# A nanobody against a Shewanella YqcC protein

Our target is a YqcC family protein from Shewanella: MPYTSVLLLLNELEHALHRAGLWHSVAPKPQALASTAPFCCDTMSFDAWLQFIFLPRFTALLESGQPLPAMALAPMAEHVWGQQVEFAELISVITRLDDAVNAA

Our starting binder is a nanobody of 115 residues: QVQLVESGGGLVQAGGSLRLSCAASGFTLLGAYVAWYRQAPGKEREWVAAIEPVFGEPKYADSVKGRFTISRDNAKNTVYLQMNSLKPEDTAVYYCYVWYYGDYWGQGTQVTVSA

Structure prediction before any mutation:
């Protein structure tokens, strides 16, 4: 499996979102998905974007075996959570995920 | 520091084409959100097109769909806007936009479409 370490980091991200209390029970409305802003930031939180858009779509990409796109999630993670020490682990997982994807 | 420099604007007749370029320096555009906006005289700046982060899916304003194509050349660290079938209503200053720990705007390039 050429992307095993990336898949493990996606699982870690999901767990980190749960531990941070950022896992949502209700999905965004369909209109929120039509956002033109970076990471849909005008219609949903970054954690919602990670849960409902990034994780399902990137997992499917990994399972397809297609080449991975270049990725820069850490800038937004630092922007949203960088001032809050309780999210340092979450930011670390996201940073490691960026690094693993871009090294693949 | 991130700097964005637009080029490629000019005067063109209706029905013509132009290709705008936005060269980035200070970091790589790889995986970032990039967009083009425009501002006509007396109007507010409006979103024109963007490339989604991570997945790279292009999106367009309804007024330009089918006529404009946004693209990115990662080797040149540059974003393009190919503008075809230009109309006088497309006359505006066009701005490159990147999100990277915050908002970054280019200086703008004038596009003028004559009847």

## The site

We number each chain sequentially, without an antibody scheme. In CDR1, the binder's Tyr33 lies along the target's Thr36, Ala37 and Pro38 loop. In CDR2, Pro53, Val54 and Phe55 meet a hydrophobic patch containing the target's Phe39, Phe54 and Phe58, while Glu57 forms a salt bridge with the target's Arg57. In CDR3, Trp99, Tyr100 and Tyr101 cover the target helix from Pro75 to His79.

Every structure and binding effect here is computed, and would need confirming by experiment. We compare each mutant with the parent, meaning the best design so far.

## The Thr36 loop and Pro75 helix of the target

Relative to the starting parent, Tyr33Arg/Glu57Arg/Tyr100Trp makes the predicted interaction much weaker. The mutant has no reliable bound structure, so we reason from what it gives up. Tyr33 hydrogen-bonds to the backbone of the target's Thr36, and Tyr100 rests on the target's Pro75. The charge reversal is a natural suspect, since it would set an arginine against the target's Arg57.

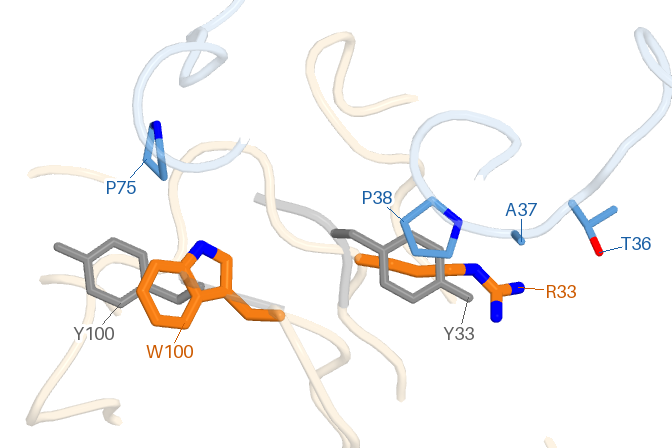
Tyr33Arg and Tyr100Trp by the target's Thr36, Pro38 and Pro75, with old side chains gray, new ones orange and target residues blue. These views use one predicted model apiece and draw its polar contacts as dashes; the discussion ignores those that don't recur across predictions.

Should Gly31Pro/Tyr101Trp be adopted, we expect the target to be held far more weakly. Pro31 presses on the target's Ala72, which glycine only grazes. Trp101 keeps the target's Pro75 but trades Glu78 for Met76, and the binder's Trp99 loses Pro75 and His79. The larger ring may crowd its neighbour, or proline may strain CDR1.

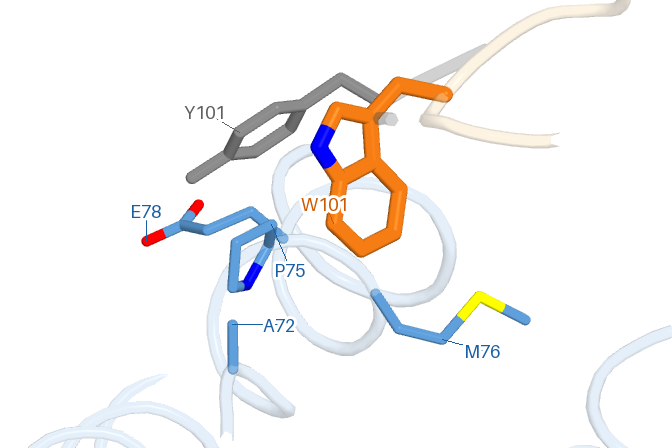
Tyr101Trp beside the target's Pro75, Met76 and Glu78.

## The aromatic patch and its rim

Introducing Pro53Phe/Phe55Glu sharply decreases predicted affinity, and no convincing complex emerges. In the parent, Pro53 sits against the target's Phe39, and Phe55 against Phe54, Arg57 and Phe58. Glutamate might pair with the arginine, but burying its charge beside aromatic rings would be costly. Phenylalanine at 53 may also be too bulky.

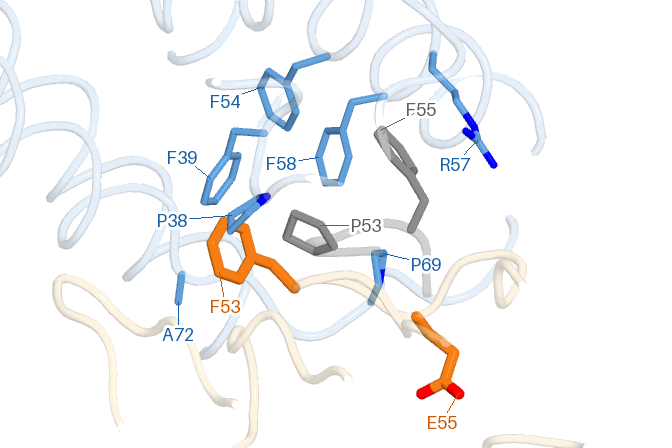
Pro53Phe and Phe55Glu laid onto the parent's pose, near the target's Phe39, Phe54, Arg57 and Phe58.

When Leu30Trp/Tyr101Asn is introduced, modelled binding improves. Trp30 lies on the target's Ala70, as leucine does. Asn101 gives up tyrosine's packing against the target's Pro75 and Glu78, and only brushes Pro75 and His79. These contacts don't explain the gain. Both changes go forward as the new parent.

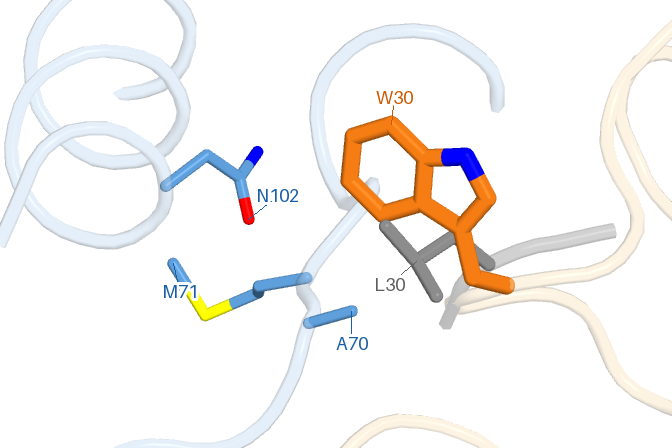
Leu30Trp next to the target's Ala70 and Met71.

Against this parent, Phe55Tyr/Trp99Leu makes the computed interaction much weaker, with no dependable placement on the target. Tyrosine adds a hydroxyl to a ring that sits in the aromatic patch. Leucine removes the flat surface with which Trp99 spans the target's Pro38, Phe39, Met76 and His79. Either could be responsible.

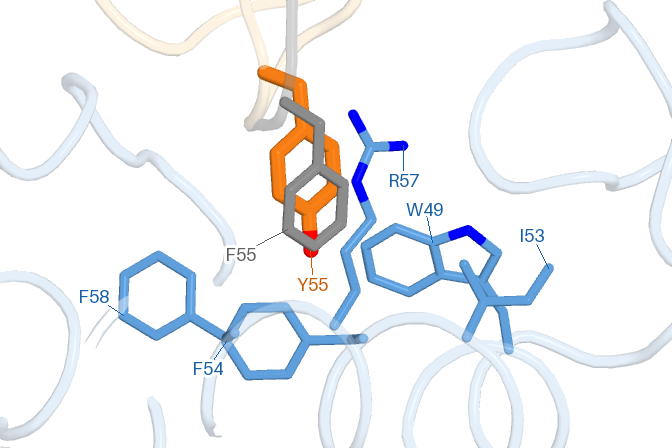
Phe55Tyr among the target's Trp49, Phe54, Arg57 and Phe58.

Should we adopt Val54Gln/Asn101Gln, the predicted hold on the target becomes far looser. Again we get no trustworthy structure. Asn101 has little contact to lose, whereas Val54 nestles among the target's Phe54, Phe58 and Met71. A polar amide would probably struggle to find hydrogen-bond partners there.

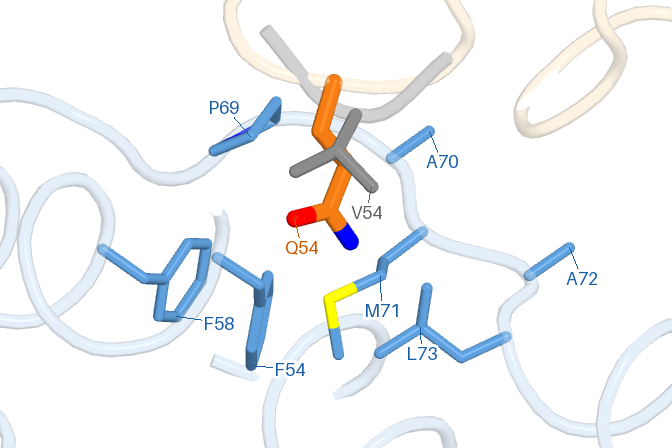
Val54Gln laid onto the parent's pose, by the target's Phe54, Phe58 and Met71.

## Between the target's Pro38 and Ala72

Introducing Ala32Leu/Asn101Tyr increases predicted affinity. Alanine at 32 has no consistent contact, while leucine just reaches the target's Ala72. The restored Tyr101 again packs against the target's Pro75 and Glu78, although the binder's Val54 slips away from the target's Phe54. Covering the helix may help, but an earlier mutant improved while losing this tyrosine, so we can't credit it alone. The parent now carries Trp30, Leu32 and Tyr101.

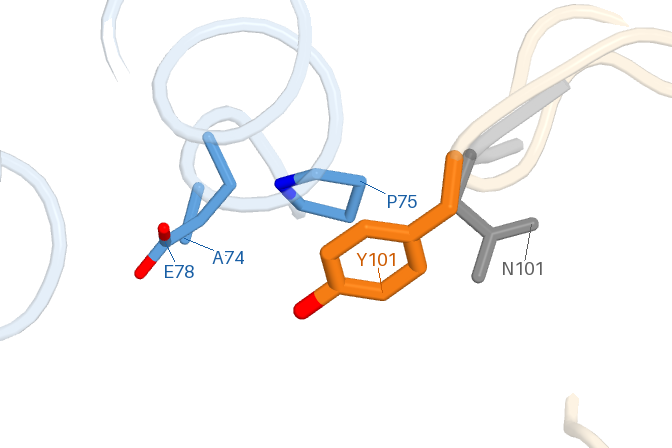
Asn101Tyr alongside the target's Ala74, Pro75 and Glu78.

With Leu32Ile/Val54Trp in the parent, modelled binding is greatly weakened. Ile32, like leucine, only skims the target's Ala72. Trp54 keeps the target's Met71 and reaches Phe39, Trp49 and Leu73, but leaves Phe58. The binder's Phe55 shifts toward the target's Trp49 and Ile53, and Gly31 gains a backbone hydrogen bond to Ala72.

Now notice the cost: the binder's Tyr33, Pro53 and Phe55 lose their packing on the target's Thr36, Phe39 and Phe58, respectively. A large side chain seems to gain its contacts by displacing its neighbours.

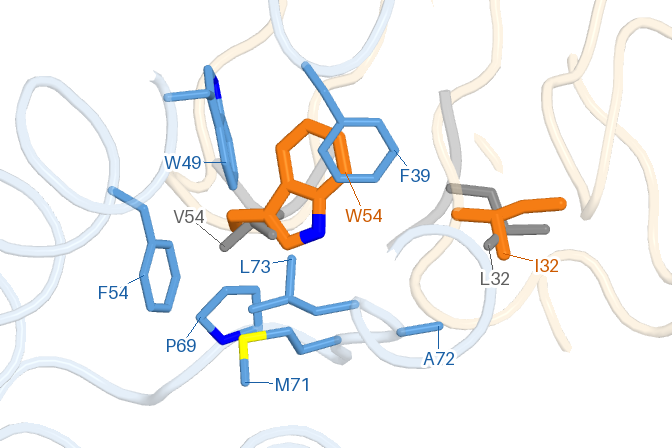
Val54Trp and Leu32Ile near the target's Phe39, Trp49, Met71, Ala72 and Leu73.

Relative to the parent, Pro53Gly/Trp99Phe makes the predicted interaction much weaker. Gly53 leaves the target's Phe39 and merely grazes Ala70. Phe99 keeps the target's Pro38, Met76 and His79, but exchanges Phe39 for Pro75. So both positions let go of Phe39, and glycine may also loosen CDR2. Elsewhere, the binder's Val54 recovers the target's Phe54 and Lys59 bonds to the Ser35 backbone, apparently without compensating.

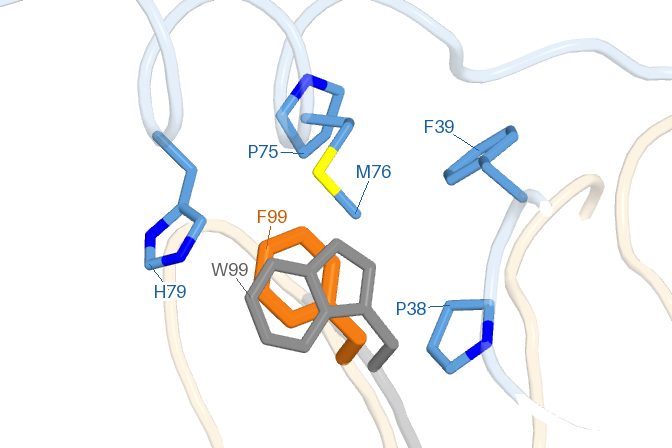
Trp99Phe amid the target's Pro38, Phe39, Pro75, Met76 and His79.

Should Leu32Val/Tyr33Phe/Tyr101Leu be adopted, the target is expected to be held far less tightly. Val32 remains marginal at the target's Ala72, and Leu101 keeps Pro75 but loses Glu78. Phe33 retains its packing on the target's loop, yet has no hydroxyl to bond with the Thr36 backbone. That lost bond is a plausible cause, though not an isolated one. The binder's Val54 and Lys59 make the same recoveries as before.

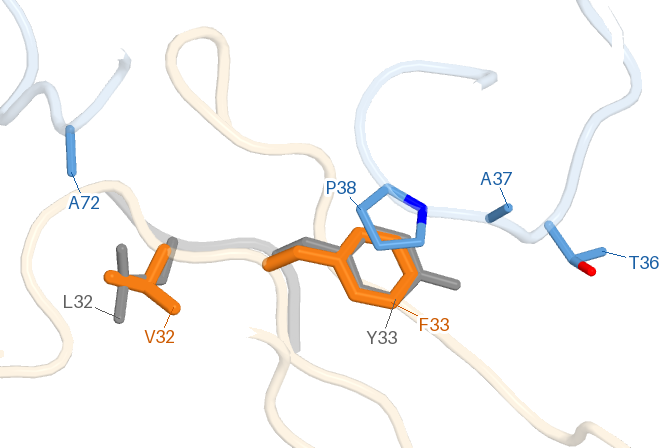
Tyr33Phe and Leu32Val by the target's Thr36, Ala37, Pro38 and Ala72.

Introducing Leu32Trp/Tyr33His greatly reduces computed affinity, and the binding mode becomes uncertain. Histidine is shorter than tyrosine and may not reach the backbone of the target's Thr36. Tryptophan, meanwhile, asks for much more room than leucine near the target's Ala72.

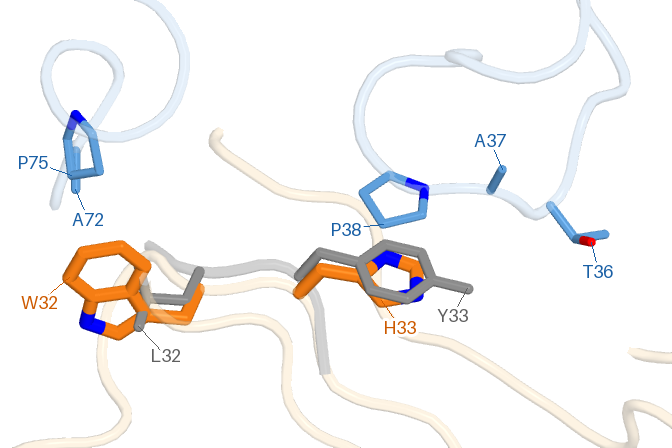
Tyr33His and Leu32Trp near the target's Thr36, Pro38, Ala72 and Pro75.

## CDR2 and the target's Arg57

When Phe55Leu/Glu57Leu is introduced, predicted binding is weakened. Leu55 still touches the target's Arg57 but loses Phe54 and Phe58, and Leu57 cannot form the salt bridge. The binder's Glu52 takes over that pairing, while Val54 regains the target's Phe54 and Lys59 its bond to Ser35. These adjustments may cushion the loss.

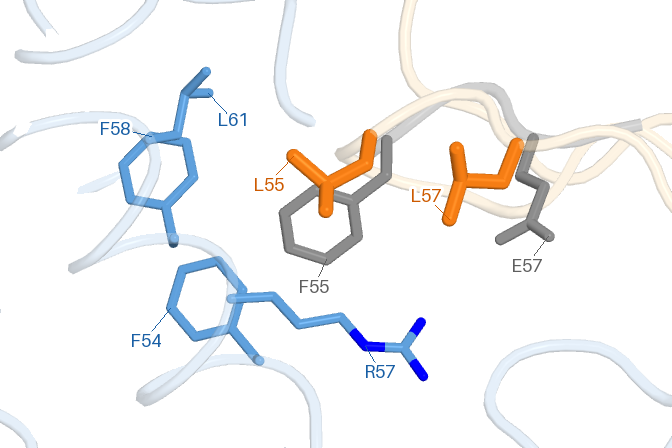
Phe55Leu and Glu57Leu facing the target's Phe54, Arg57 and Phe58.

Compared with the parent, Trp30Ala/Glu57Asp/Trp99Phe makes the modelled interaction stronger. Ala30 scarcely reaches the target's Ala70, but the binder's Leu32 now settles against Ala72. The shorter Asp57 preserves the salt bridge to the target's Arg57. Phe99 again swaps the target's Phe39 for Pro75, keeping Pro38, Met76 and His79.

We saw Trp99Phe fare badly alongside Pro53Gly. Here the proline stays, which suggests that glycine was the problem, or that the binder needs some hold on the target's Phe39. All three changes enter the parent, and we can't apportion the gain.

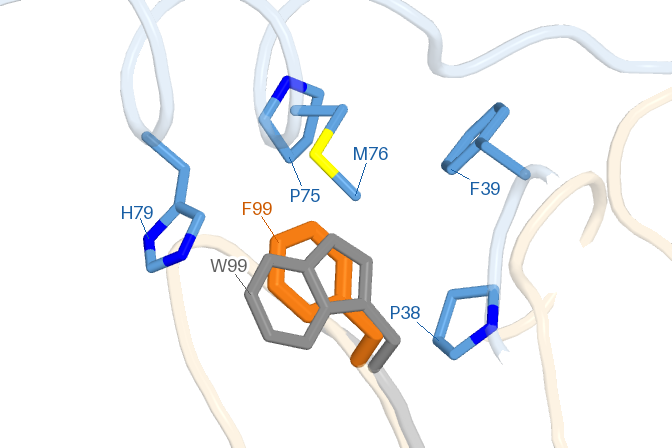
Trp99Phe with the target's Pro38, Phe39, Pro75, Met76 and His79.

Should we adopt Tyr33Ser/Asp57Val, the expected hold on the target is far weaker. Serine keeps only the target's Pro38, losing the Thr36 hydrogen bond and the packing on Thr36 and Ala37. Valine just brushes the target's Arg57, which again pairs with the binder's Glu52. A hydroxyl at 33 seems of little use without the ring to position it.

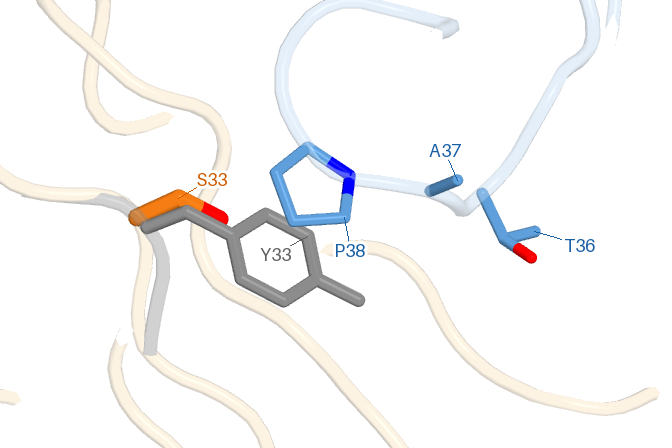
Tyr33Ser against the target's Thr36, Ala37 and Pro38.

Introducing Gly31Met/Val54Pro/Asp57Tyr strongly decreases predicted affinity. Met31 packs along the target's Ala70, Met71 and Ala72, which glycine only skirts. Pro54 trades the target's Leu73 for Pro69, and Tyr57 forfeits the salt bridge.

The binder's Glu52 gains a hydrogen bond to the target's Phe39 backbone, but Leu32 leaves Ala72, Pro53 leaves Phe39, and Lys59 loses a bond to the Leu33 backbone. Once more, added contact in one place comes with losses around it.

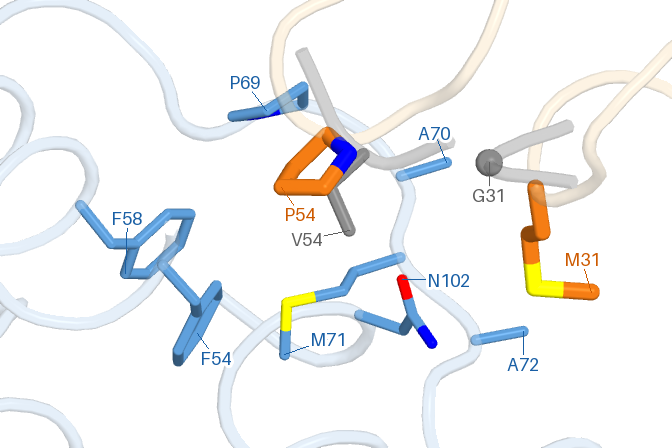
Val54Pro and Gly31Met by the target's Phe54, Phe58, Pro69, Met71 and Ala72.

When Phe55Gly/Gly102Asn is introduced, computed binding is greatly weakened. Gly55 leaves the target's Phe54 and Phe58, only grazing Arg57 and Pro69. The binder's Asn102 loses glycine's faint contact with the target's His79. The whole nanobody shifts, breaking the salt bridge, Val54's contact with the target's Leu73 and Lys59's bond to Leu33. The ring at 55 probably helps seat CDR2.

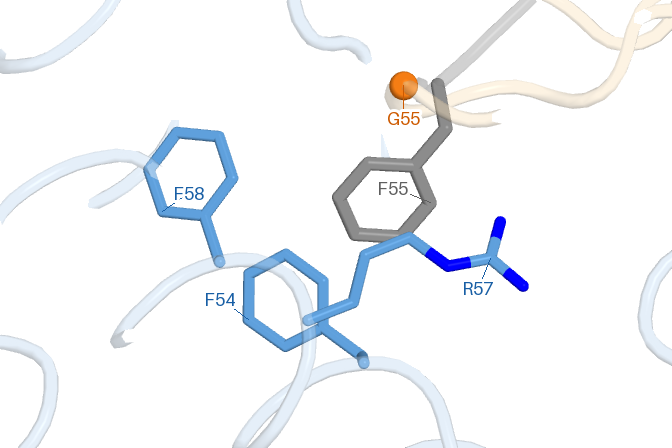
Phe55Gly opposite the target's Phe54, Arg57 and Phe58.

Relative to the parent, Leu29Ile/Pro53Gly makes the predicted interaction weaker. Neither side chain at 29 contacts the target consistently, while Gly53 gives up the target's Phe39. The binder's Lys59 also loses its bond to the target's Leu33, and Tyr97 its packing on Pro38. Losing the proline is the likelier cause, as both mutants with Gly53 fall behind.

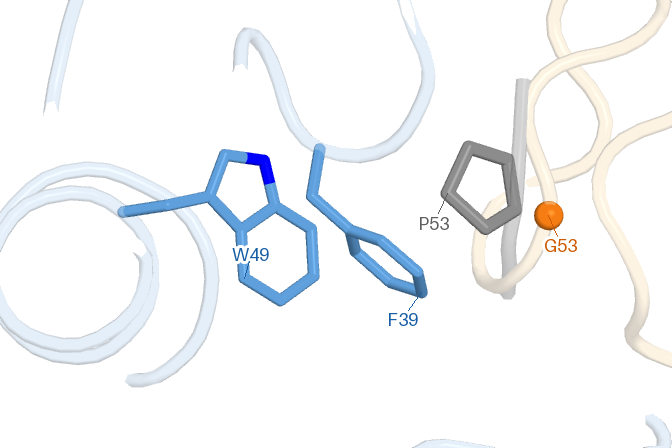
Pro53Gly near the target's Phe39 and Trp49.

## What the target wants

The best design carries Leu30Ala/Ala32Leu/Glu57Asp/Trp99Phe. Its interface is modelled with confidence, and it is predicted to bind far better than the start.

Here is its sequence: QVQLVESGGGLVQAGGSLRLSCAASGFTLAGLYVAWYRQAPGKEREWVAAIEPVFGDPKYADSVKGRFTISRDNAKNTVYLQMNSLKPEDTAVYYCYVFYYGDYWGQGTQVTVSA

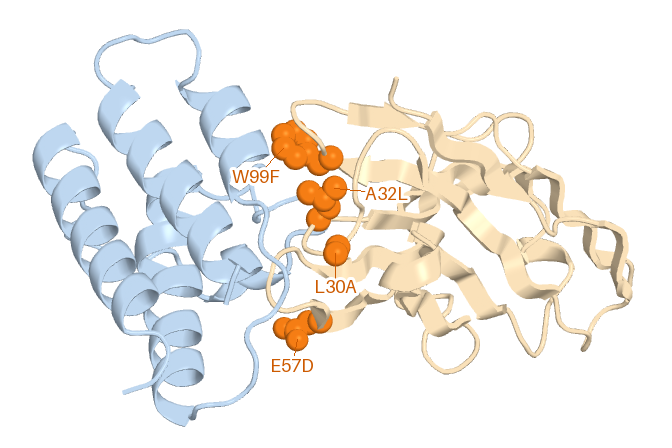
The whole final complex, with the target pale blue, the binder pale orange and side chains that differ from the start as orange spheres.

Because the changes always come in groups, our lessons are inferences. The predictions favor tyrosine at binder position 33, with its ring on the target's Thr36 to Pro38 loop and its hydroxyl bonded to the backbone. The binder's Trp47, Lys59 and Tyr97 support this region, though we never vary them.

In CDR2, they favor proline at 53 against the target's Phe39, a compact hydrophobic valine at 54 and phenylalanine at 55 in the aromatic patch, and an acid at 57 facing the target's Arg57. In CDR3, they favor an aromatic ring at 99, between the target's Pro38 and the Pro75 helix, with tyrosines at 100 and 101 alongside. Position 101 is less clear-cut, since asparagine also appears in an improved mutant. In CDR1, leucine at 32 suits the target's Ala72, and position 30 needs no large side chain.

The predictions argue against putting polar groups into the aromatic patch, placing glycine at binder positions 53 or 55, or removing the charge at 57. They also discourage extra bulk at 31 or 54, where new contacts come at the expense of those the binder already has.